# Meeting a Charged Surface with a Greasy Seam: Replacements in a Binder for a VapC Toxin

How does a small helical protein hold a surface that is acidic in one place, greasy in the next and basic just beyond? That is the problem posed by our target, the VapC family toxin from Filimonas effusa, a member of a family of toxins that cut RNA. The site offers acidic side chains (Glu107, Asp114, Glu118, Glu136), a hydrophobic seam (Leu111, Val115, Phe155, Ile156) and a basic stretch at Arg152 and Lys154. A binder must pair the charges and still fill the seam.

Everything here was computed, not measured: the structures are models, and the effect of each replacement was inferred from how a structure prediction model rated the interface.

Target: MKKSIPYTRIIWKGMNRIFVIDTVALINYYNIFFHEKDMLSPNVRNAISKCLDRSYDYFKLIIPSVVFVEIYKNFLRSEEMARKFYYEIFIQLKECEDVEIKPIEQEIVSLLLDVDSERTLELHDKIIYASAVQMECTLITNDPKIIKANKRDKFIPEILF

The starting binder was a 69-residue helical miniprotein. Its first helix and its third both faced the target.

Starting binder: PSPEERYRIARTQAVRQLLRANRPLRDAEGGSPEEARRARARARRLHRRLARRFPDSRAIRRFGERNLQ

Folding the sequences together gives this model.
Amino acid sequence: MKKSIPYTRIIWKGMNRIFVIDTVALINYYNIFFHEKDMLSPNVRNAISKCLDRSYDYFKLIIPSVVFVEIYKNFLRSEEMARKFYYEIFIQLKECEDVEIKPIEQEIVSLLLDVDSERTLELHDKIIYASAVQMECTLITNDPKIIKANKRDKFIPEILF
Amino acid sequence: PSPEERYRIARTQAVRQLLRANRPLRDAEGGSPEEARRARARARRLHRRLARRFPDSRAIRRFGERNLQ
């Protein structure tokens, strides 16, 4: 199985499925841990599962690092819960070969100047959206504000949920 | 930087140019037909150049398909 970068991009046009995921979608995927409803479509849930299962080629998940900051801020109510999240979920994602925890690079900072020029998104959502733009990946989100910003920016990433 | 990183940086800069070109296109929607023609002509020239440099870019292709036909 190849994780090689240049060929993956070329094959990408017809065969590879690479996804950037937002915070709510990741929470929904781990609905049991968070005591939340799973509102993901069956096809999207299956695609995420294939990204996490090393037996599937051509499925990759990109998690912008800001997603974990938002989870810590808004969804982890105690230090005990935060430690459980770290060891039960974060470590598992970090060790998954087909998962990339994506940092906020210089290209993301520069993209913030040009995506969502009407400034409708909160900063963490803007960073998530910009990550999908940079990587030219499908963005897994149901956030109406992100969907509207993408429409104004002329539908650069594809949206699924 | 690696060749892959240099490619990604350059591609991102191209997408930013297209995003910046979006404002004149939107402004021309409320303007005269001649202003709209000029804005589209400028955007088509930019898109043609960027599509040639980045033939594999889905973002650049989608921008052309959605906005410049």
């Amino acid at each position: 199985m190849k994780k090689s970068i240049p060929y993956t991009r070329i094959i990408w046009k017809g065969m590879n499925r690479i996804f950037v995921i937002d915070t709510v979608a990741l929470i929904n995927y781990y609905n049991i841990f968070f005591h939340e409803k799973d509102m993901l479509s069956p096809n999207v849930r299956n695609a995420i599962s294939k990204c996490l299962d090393r037996s599937y080629d051509y499925f990759k998940l990109i998690i912008p690092s800001v997603v974990f900051v938002e989870i810590y801020k808004n969804f982890l109510r105690s230090e005990e819960m935060a430690r459980k999240f770290y060891y039960e979920i974060f470590i598992q994602l970090k060790e998954c070969e087909d998962v990339e925890i994506k940092p906020i690079e210089q290209e993301i900072v520069s993209l913030l100047l040009d995506v969502d020029s009407e400034r409708t998104l909160e900063l963490h959502d803007k960073i998530i959206y910009a990550s999908a733009v940079q990587m030219e990946c499908t963005l897994i989100t149901n956030d109406p504000k992100i969907i509207k910003a993408n429409k104004r920016d002329k539908f650069i990433p594809e949206i699924l949920f | 930087p690696s060749p892959e990183e240099r490619y990604r940086i350059a591609r991102t800069q191209a997408v930013r140019q297209l995003l910046r070109a979006n404002r004149p296109l939107r402004d021309a929607e409320g303007g005269s037909p001649e202003e709209a023609r000029r804005a589209r002509a400028r955007a088509r020239r930019l898109h043609r150049r960027l599509a040639r440099r980045f033939p594999d870019s889905r973002a650049i292709r989608r921008f052309g398909e959605r906005n410049l036909q």

Each trial altered the running best, which changed only when a trial improved on it.

## p.Arg8Glu

The first trial made the replacement p.Arg8Glu, and the calculation was neutral; the running best stayed. On the binder's first helix, Arg8 had formed a salt bridge with the target's Glu105 and packed against Gln134. Glu8 kept no steady contact, as might be expected of an acid near an acid. That the loss cost nothing suggests the original salt bridge contributed little to the prediction.

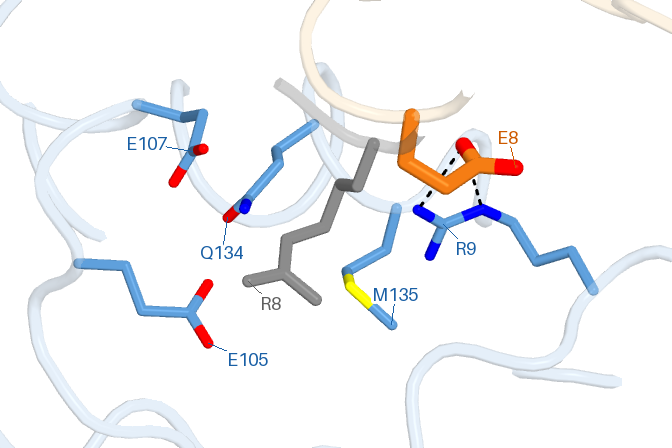
The binder's p.Arg8Glu, old side chain in gray and new one in orange, with the target's Glu105, Glu107 and Gln134 in blue. Only one of the repeated predictions is pictured each time, with dashes for its possible hydrogen bonds; a bond that most other predictions lack is treated as absent in the text.

## p.Ala59Lys

Next came p.Ala59Lys, which was strongly disfavored by the calculation, so Ala59 stayed. This residue begins the third helix, where its small side chain rested against the target's Glu136. With Lys59, the model no longer settled on a dependable arrangement of the two proteins. Charge alone would have predicted a welcome beside Glu136, so the contacts do not explain this result.

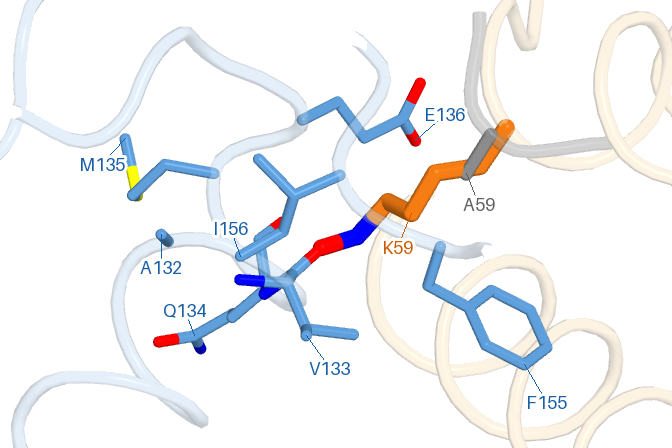
The binder's p.Ala59Lys beside the target's Val133, Glu136, Phe155 and Ile156.

## p.Arg11Glu + p.Arg66Ser

This trial joined p.Arg11Glu and p.Arg66Ser, and the pair was strongly disfavored; neither was kept. Arg11 had made a salt bridge with the target's Glu136 and a hydrogen bond to the backbone of Gln134, while Arg66, on the third helix, lay against Phe155. The altered binder had no reliable predicted pose. Glu11 would probably have met Glu136 as like charge against like, but the trial cannot divide the blame.

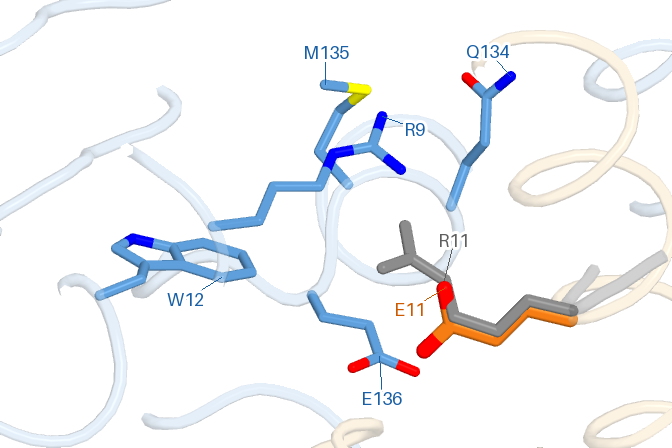
The binder's p.Arg11Glu, laid onto the earlier design's pose, near the target's Gln134, Met135 and Glu136.

## p.Arg16Met

Here p.Arg16Met stood alone, and it was disfavored by the calculation, so Arg16 remained. Arg16 had reached the target three ways: a salt bridge with Asp114, a hydrogen bond to the backbone of Ser110, and packing over Ser110, Leu111 and Asp114. Met16 kept the packing and lost both polar contacts. The likely lesson is that bulk alone does not satisfy an acidic neighbor.

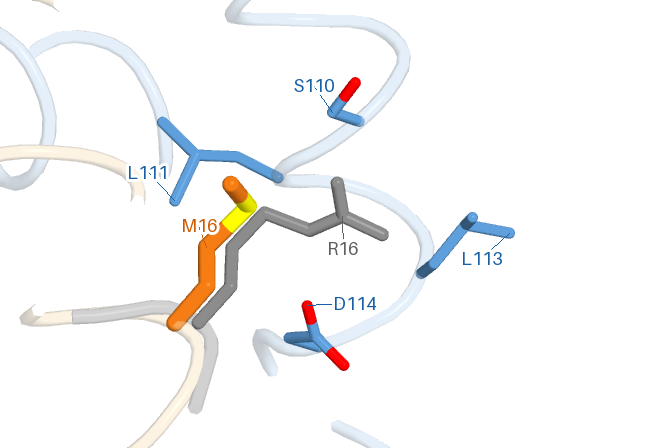
The binder's p.Arg16Met against the target's Ser110, Leu111, Leu113 and Asp114.

## p.Arg16Glu + p.Ala59Leu

The same position returned in p.Arg16Glu + p.Ala59Leu, a combination strongly disfavored by the calculation and not carried forward. The model gave no trustworthy placement for the complex. In the running best, Arg16 paired with the target's Asp114 and Ala59 touched Glu136. Glu16 would have set a negative charge near Asp114, a plausible source of trouble, though Leu59 changed at the same time.

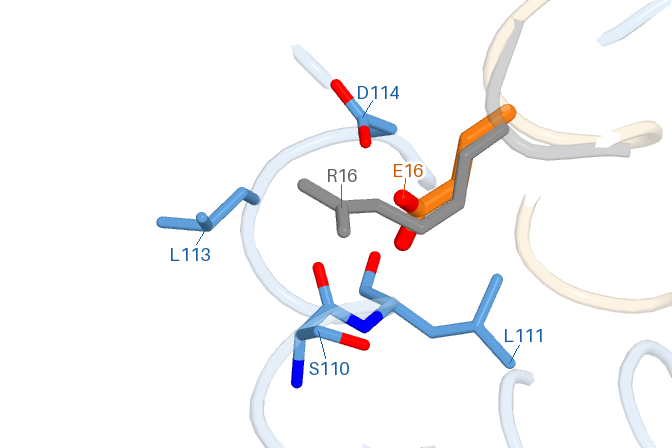
The binder's p.Arg16Glu, laid onto the earlier design's pose, with the target's Ser110, Leu111 and Asp114.

## p.Arg62Trp + p.Asn67Glu

On the third helix, p.Arg62Trp and p.Asn67Glu were tried together and were strongly disfavored, leaving the running best as it was. Arg62 had hydrogen-bonded through its side chain to the backbone of the target's Phe155 and Ile156; Asn67 had packed on Lys154. No confident arrangement survived. Trp62 is bulky and has less hydrogen-bonding capacity than arginine, which may have mattered, but the two effects were not separated.

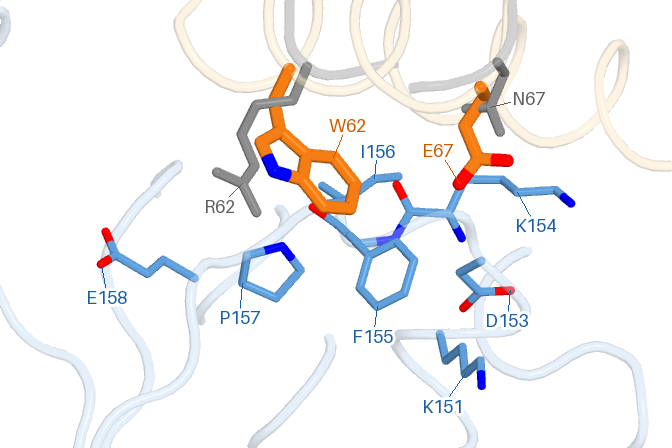
The binder's p.Arg62Trp and p.Asn67Glu, laid onto the earlier design's pose, near the target's Lys154, Phe155, Ile156 and Glu158.

## p.Glu29Ile + p.Asn67Tyr

With p.Glu29Ile + p.Asn67Tyr, the calculation again disfavored the change, and both original residues stayed. Position 29 had no steady contact before or after. Tyr67 still packed on the target's Lys154, as Asn67 had. Elsewhere, Arg11 lost its salt bridge with Glu136 and its hydrogen bond to the backbone of Gln134. That loss may account for the result, although how the replacements caused it is unclear.

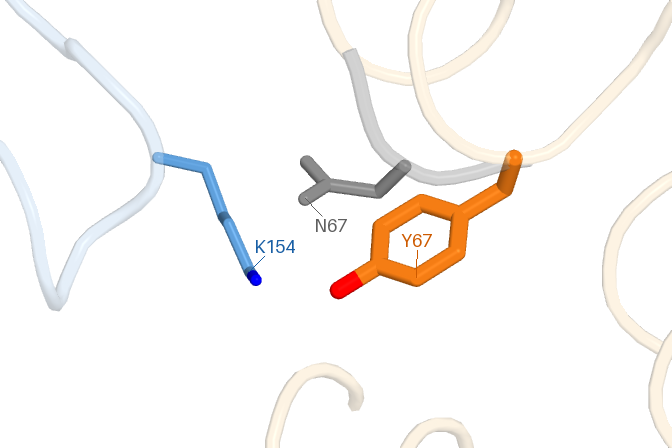
The binder's p.Asn67Tyr beside the target's Lys154.

## p.Arg11Ala + p.Arg16Asn

Two first-helix arginines changed at once in p.Arg11Ala + p.Arg16Asn, which was strongly disfavored by the calculation; both arginines were retained. Arg11 had paired with the target's Glu136 and Arg16 with Asp114. The model found no convincing pose without them. Removing two positive charges from an acidic surface is a reasonable explanation, but it belongs to the pair, not to either residue.

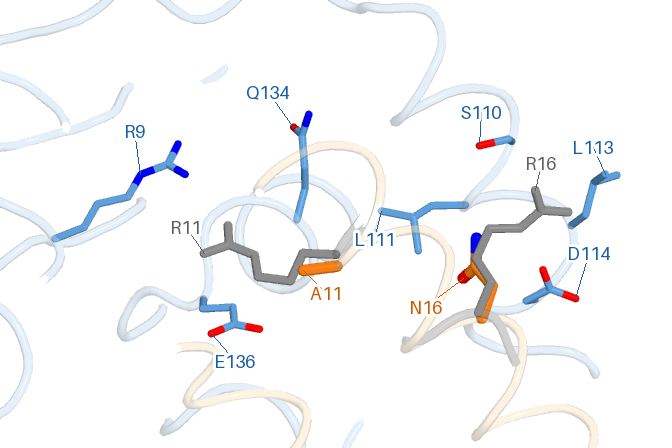
The binder's p.Arg11Ala and p.Arg16Asn, laid onto the earlier design's pose, with the target's Ser110, Asp114, Gln134 and Glu136.

## p.Arg8Ile + p.Leu19Asp

Then came p.Arg8Ile + p.Leu19Asp, strongly disfavored by the calculation and set aside. Leu19 had packed among the target's Asp114, Val115, Asp153 and Ile156, and the altered design lost any dependable pose. An acid at 19 would have entered a partly greasy pocket flanked by two aspartates, a poor match in both polarity and charge. Ile8 remains a possible contributor.

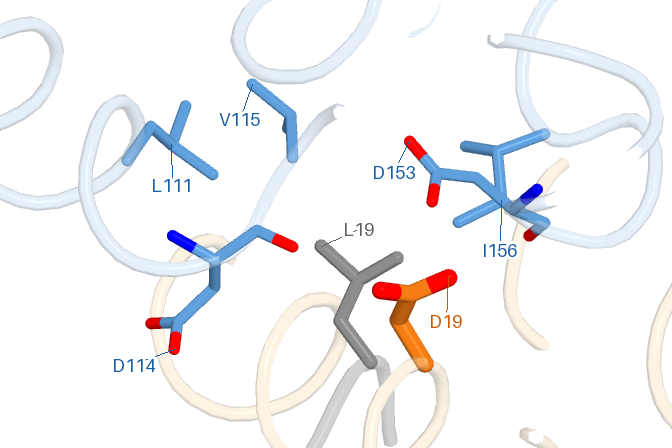
The binder's p.Leu19Asp, laid onto the earlier design's pose, near the target's Asp114, Val115, Asp153 and Ile156.

## p.Val15Ile + p.Asn22Gln

In the next trial, p.Val15Ile and p.Asn22Gln went in together; the calculation favored them, and both joined the running best. Val15 had made only light contact, whereas Ile15 packed on the target's Glu136 and Phe155. Asn22 had hydrogen-bonded to the backbone of Arg152 and packed on Lys154; Gln22 bonded to the backbone of Asp153 and packed on Asp153 and Phe155. Slightly larger side chains may have covered the seam better, but the credit is shared.

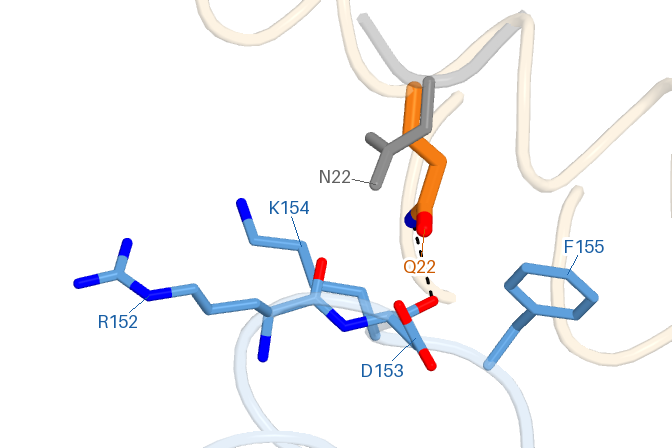
The binder's p.Asn22Gln near the target's Arg152, Asp153, Lys154 and Phe155.

## p.Arg16Ile + p.Asn67Tyr

Building on that design, p.Arg16Ile + p.Asn67Tyr was disfavored by the calculation and went no further. The binder took up a different predicted pose: Ile16 packed on the target's Met135, and Tyr67 formed a hydrogen bond with Glu105. Arg16's salt bridge with Asp114 was gone. Losing that charge pairing may have loosened the original arrangement, though Tyr67 could also have played a part.

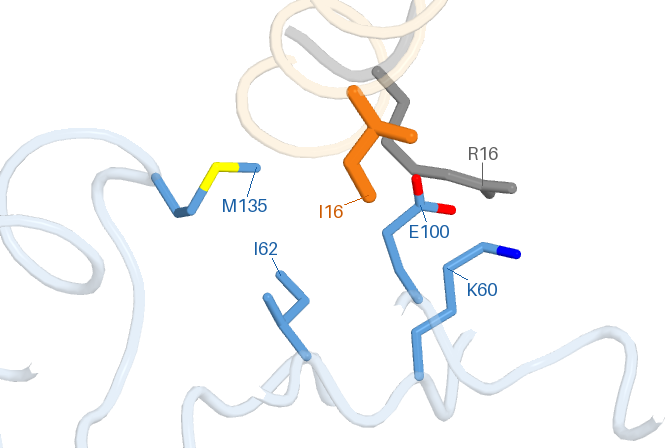
The binder's p.Arg16Ile, with the old binder laid onto the new pose, near the target's Lys60, Ile62, Glu100 and Met135.

## p.Glu4Leu + p.Leu19Gly

Position 19 came back in p.Glu4Leu + p.Leu19Gly, which the calculation strongly disfavored; the running best was unchanged. Glu4 had only grazed the target's Tyr7, while Leu19 packed on Asp114, Val115, Asp153 and Phe155. The complex lost its confident pose. Glycine has no side chain to fill that space, the likelier cause given how little Glu4 touched, but not a proven one.

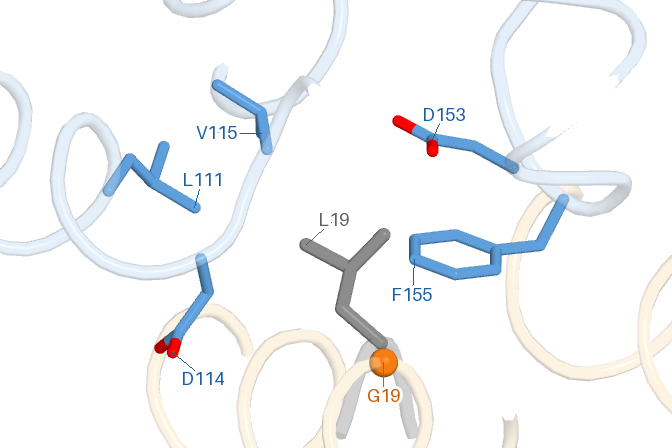
The binder's p.Leu19Gly near the target's Asp114, Val115, Asp153 and Phe155.

## p.Leu18Tyr

One helix position earlier, p.Leu18Tyr was tested alone and was strongly disfavored, so Leu18 stayed. Leu18 had packed on the target's Phe155. Tyr18 made no steady contact, the pose shifted, and Ile15, Leu19 and Gln22 all lost their packing on Phe155 too. A larger, more polar side chain probably did not fit where leucine had.

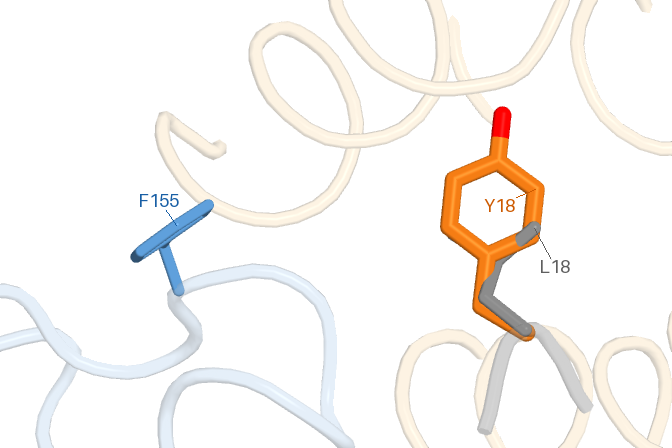
The binder's p.Leu18Tyr beside the target's Phe155.

## p.Ala59Leu

Back at the start of the third helix, p.Ala59Leu was neither favored nor disfavored by the calculation, and Ala59 was kept. Leu59 packed on the target's Val133, Glu136, Phe155 and Ile156, but the hydrogen bond from Ala59's backbone to Glu136 disappeared. Extra greasy contact and a lost polar one may simply have balanced out.

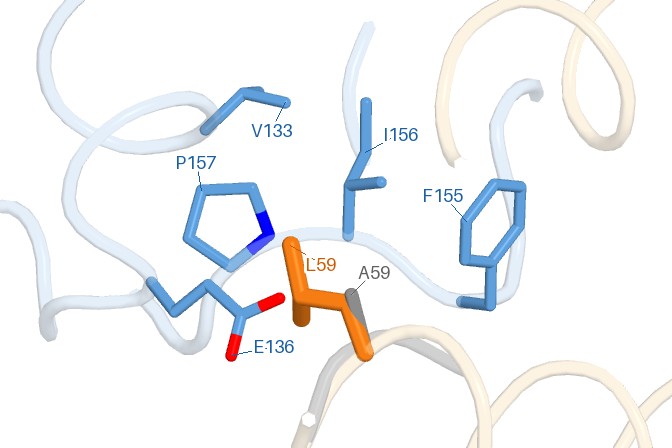
The binder's p.Ala59Leu among the target's Val133, Glu136, Phe155 and Ile156.

## p.Tyr7Phe + p.Arg20Tyr

The pair p.Tyr7Phe + p.Arg20Tyr was strongly disfavored by the calculation, and neither was adopted. The binder's own Tyr7 had no steady target contact, nor did Phe7. Arg20 had packed on the target's Asp114 and formed a salt bridge with it; Tyr20 kept the packing and made a hydrogen bond instead. Tyrosine lacks arginine's positive charge, a probable weakness here, though position 7 also changed.

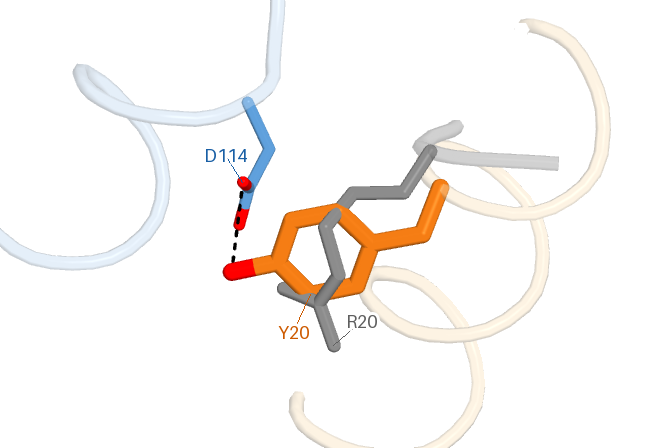
The binder's p.Arg20Tyr beside the target's Asp114.

## p.Ile9Phe + p.Gln22Ala

Now p.Ile9Phe and p.Gln22Ala were combined; the calculation favored the pair, and both entered the running best. Phe9 packed on the target's Glu107, just as Ile9 had. Ala22 gave up Gln22's hydrogen bond to the backbone of Asp153 and packed on Asp153 and Lys154. Several contacts with Phe155 vanished as well, so the contacts do not explain the gain, and neither residue can claim it.

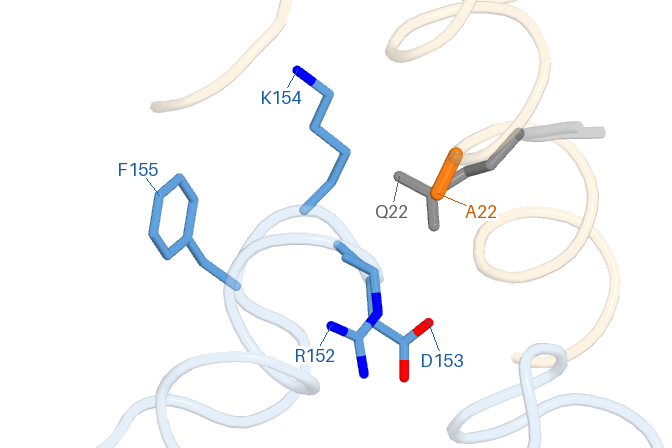
The binder's p.Gln22Ala near the target's Arg152, Asp153, Lys154 and Phe155.

## p.Phe9Glu

The new residue was then probed by p.Phe9Glu, to which the calculation was indifferent; Phe9 stayed in the running best. Phe9 had packed on the target's Glu107, and Glu9 made only glancing contact there, as like charges might suggest. Since little changed in the prediction, the aromatic ring appears not to be essential.

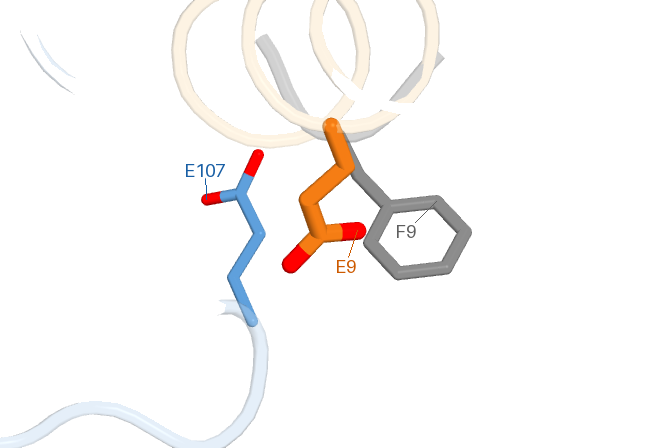
The binder's p.Phe9Glu beside the target's Glu107.

## p.Ala59Asn

Finally, p.Ala59Asn was favored by the calculation and was carried into the running best. Ala59 had offered the target's Glu136 a backbone hydrogen bond and some packing. Asn59 kept both, while its side chain added hydrogen bonds to Glu136 and to the backbone of Val133, along with packing on Ile156. A compact polar side chain seems to suit this spot, where polar and greasy groups meet.

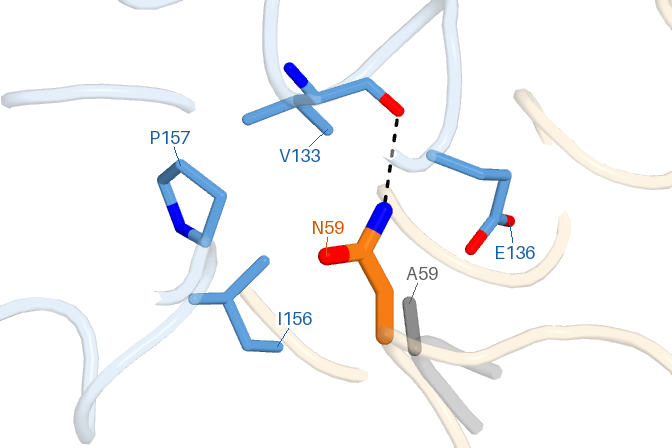
The binder's p.Ala59Asn near the target's Val133, Glu136 and Ile156.

## What this target wants from a binder

The last running best was the best design overall, strongly favored over the starting binder by the calculation. It carried p.Ile9Phe + p.Val15Ile + p.Asn22Ala + p.Ala59Asn.

Final binder: PSPEERYRFARTQAIRQLLRAARPLRDAEGGSPEEARRARARARRLHRRLARRFPDSRNIRRFGERNLQ

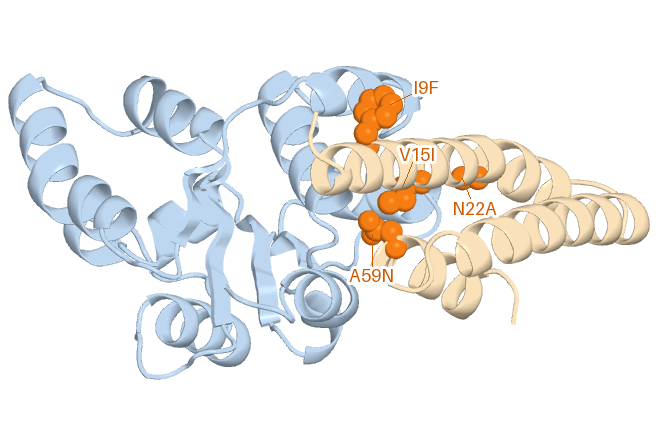
The whole final complex, target in pale blue and binder in pale orange, with side chains that differ from the start as orange spheres.

The predictions favor arginine at binder position 16, facing the target's Asp114 and Ser110. Methionine alone was disfavored there, and glutamate, asparagine and isoleucine all appeared in disfavored pairs. Arginines at 11 and 20, facing Glu136 and Asp114, look valuable too, but their replacements were only tested in company.

For the seam, the predictions favor leucine at 18, where tyrosine failed alone. Leucine at 19 has similar but less certain support, since aspartate and glycine each came with a partner. Isoleucine at 15 and alanine at 22 arrived in favored pairs, so their separate value is open.

At 59, asparagine was favored, leucine was neutral and lysine was strongly disfavored: a compact side chain able to hydrogen-bond looks best. Positions 8 and 9 each tolerated glutamate, so they seem to carry little of the interface. On the third helix, keeping Arg62 and Asn67 is the cautious choice, as every pair that altered them was disfavored.

What to avoid, then, is losing positive charge opposite Asp114 and Glu136, or placing acidic, oversized or missing side chains where leucines fill the seam. These remain predictions, and whether any of these designs binds is unknown.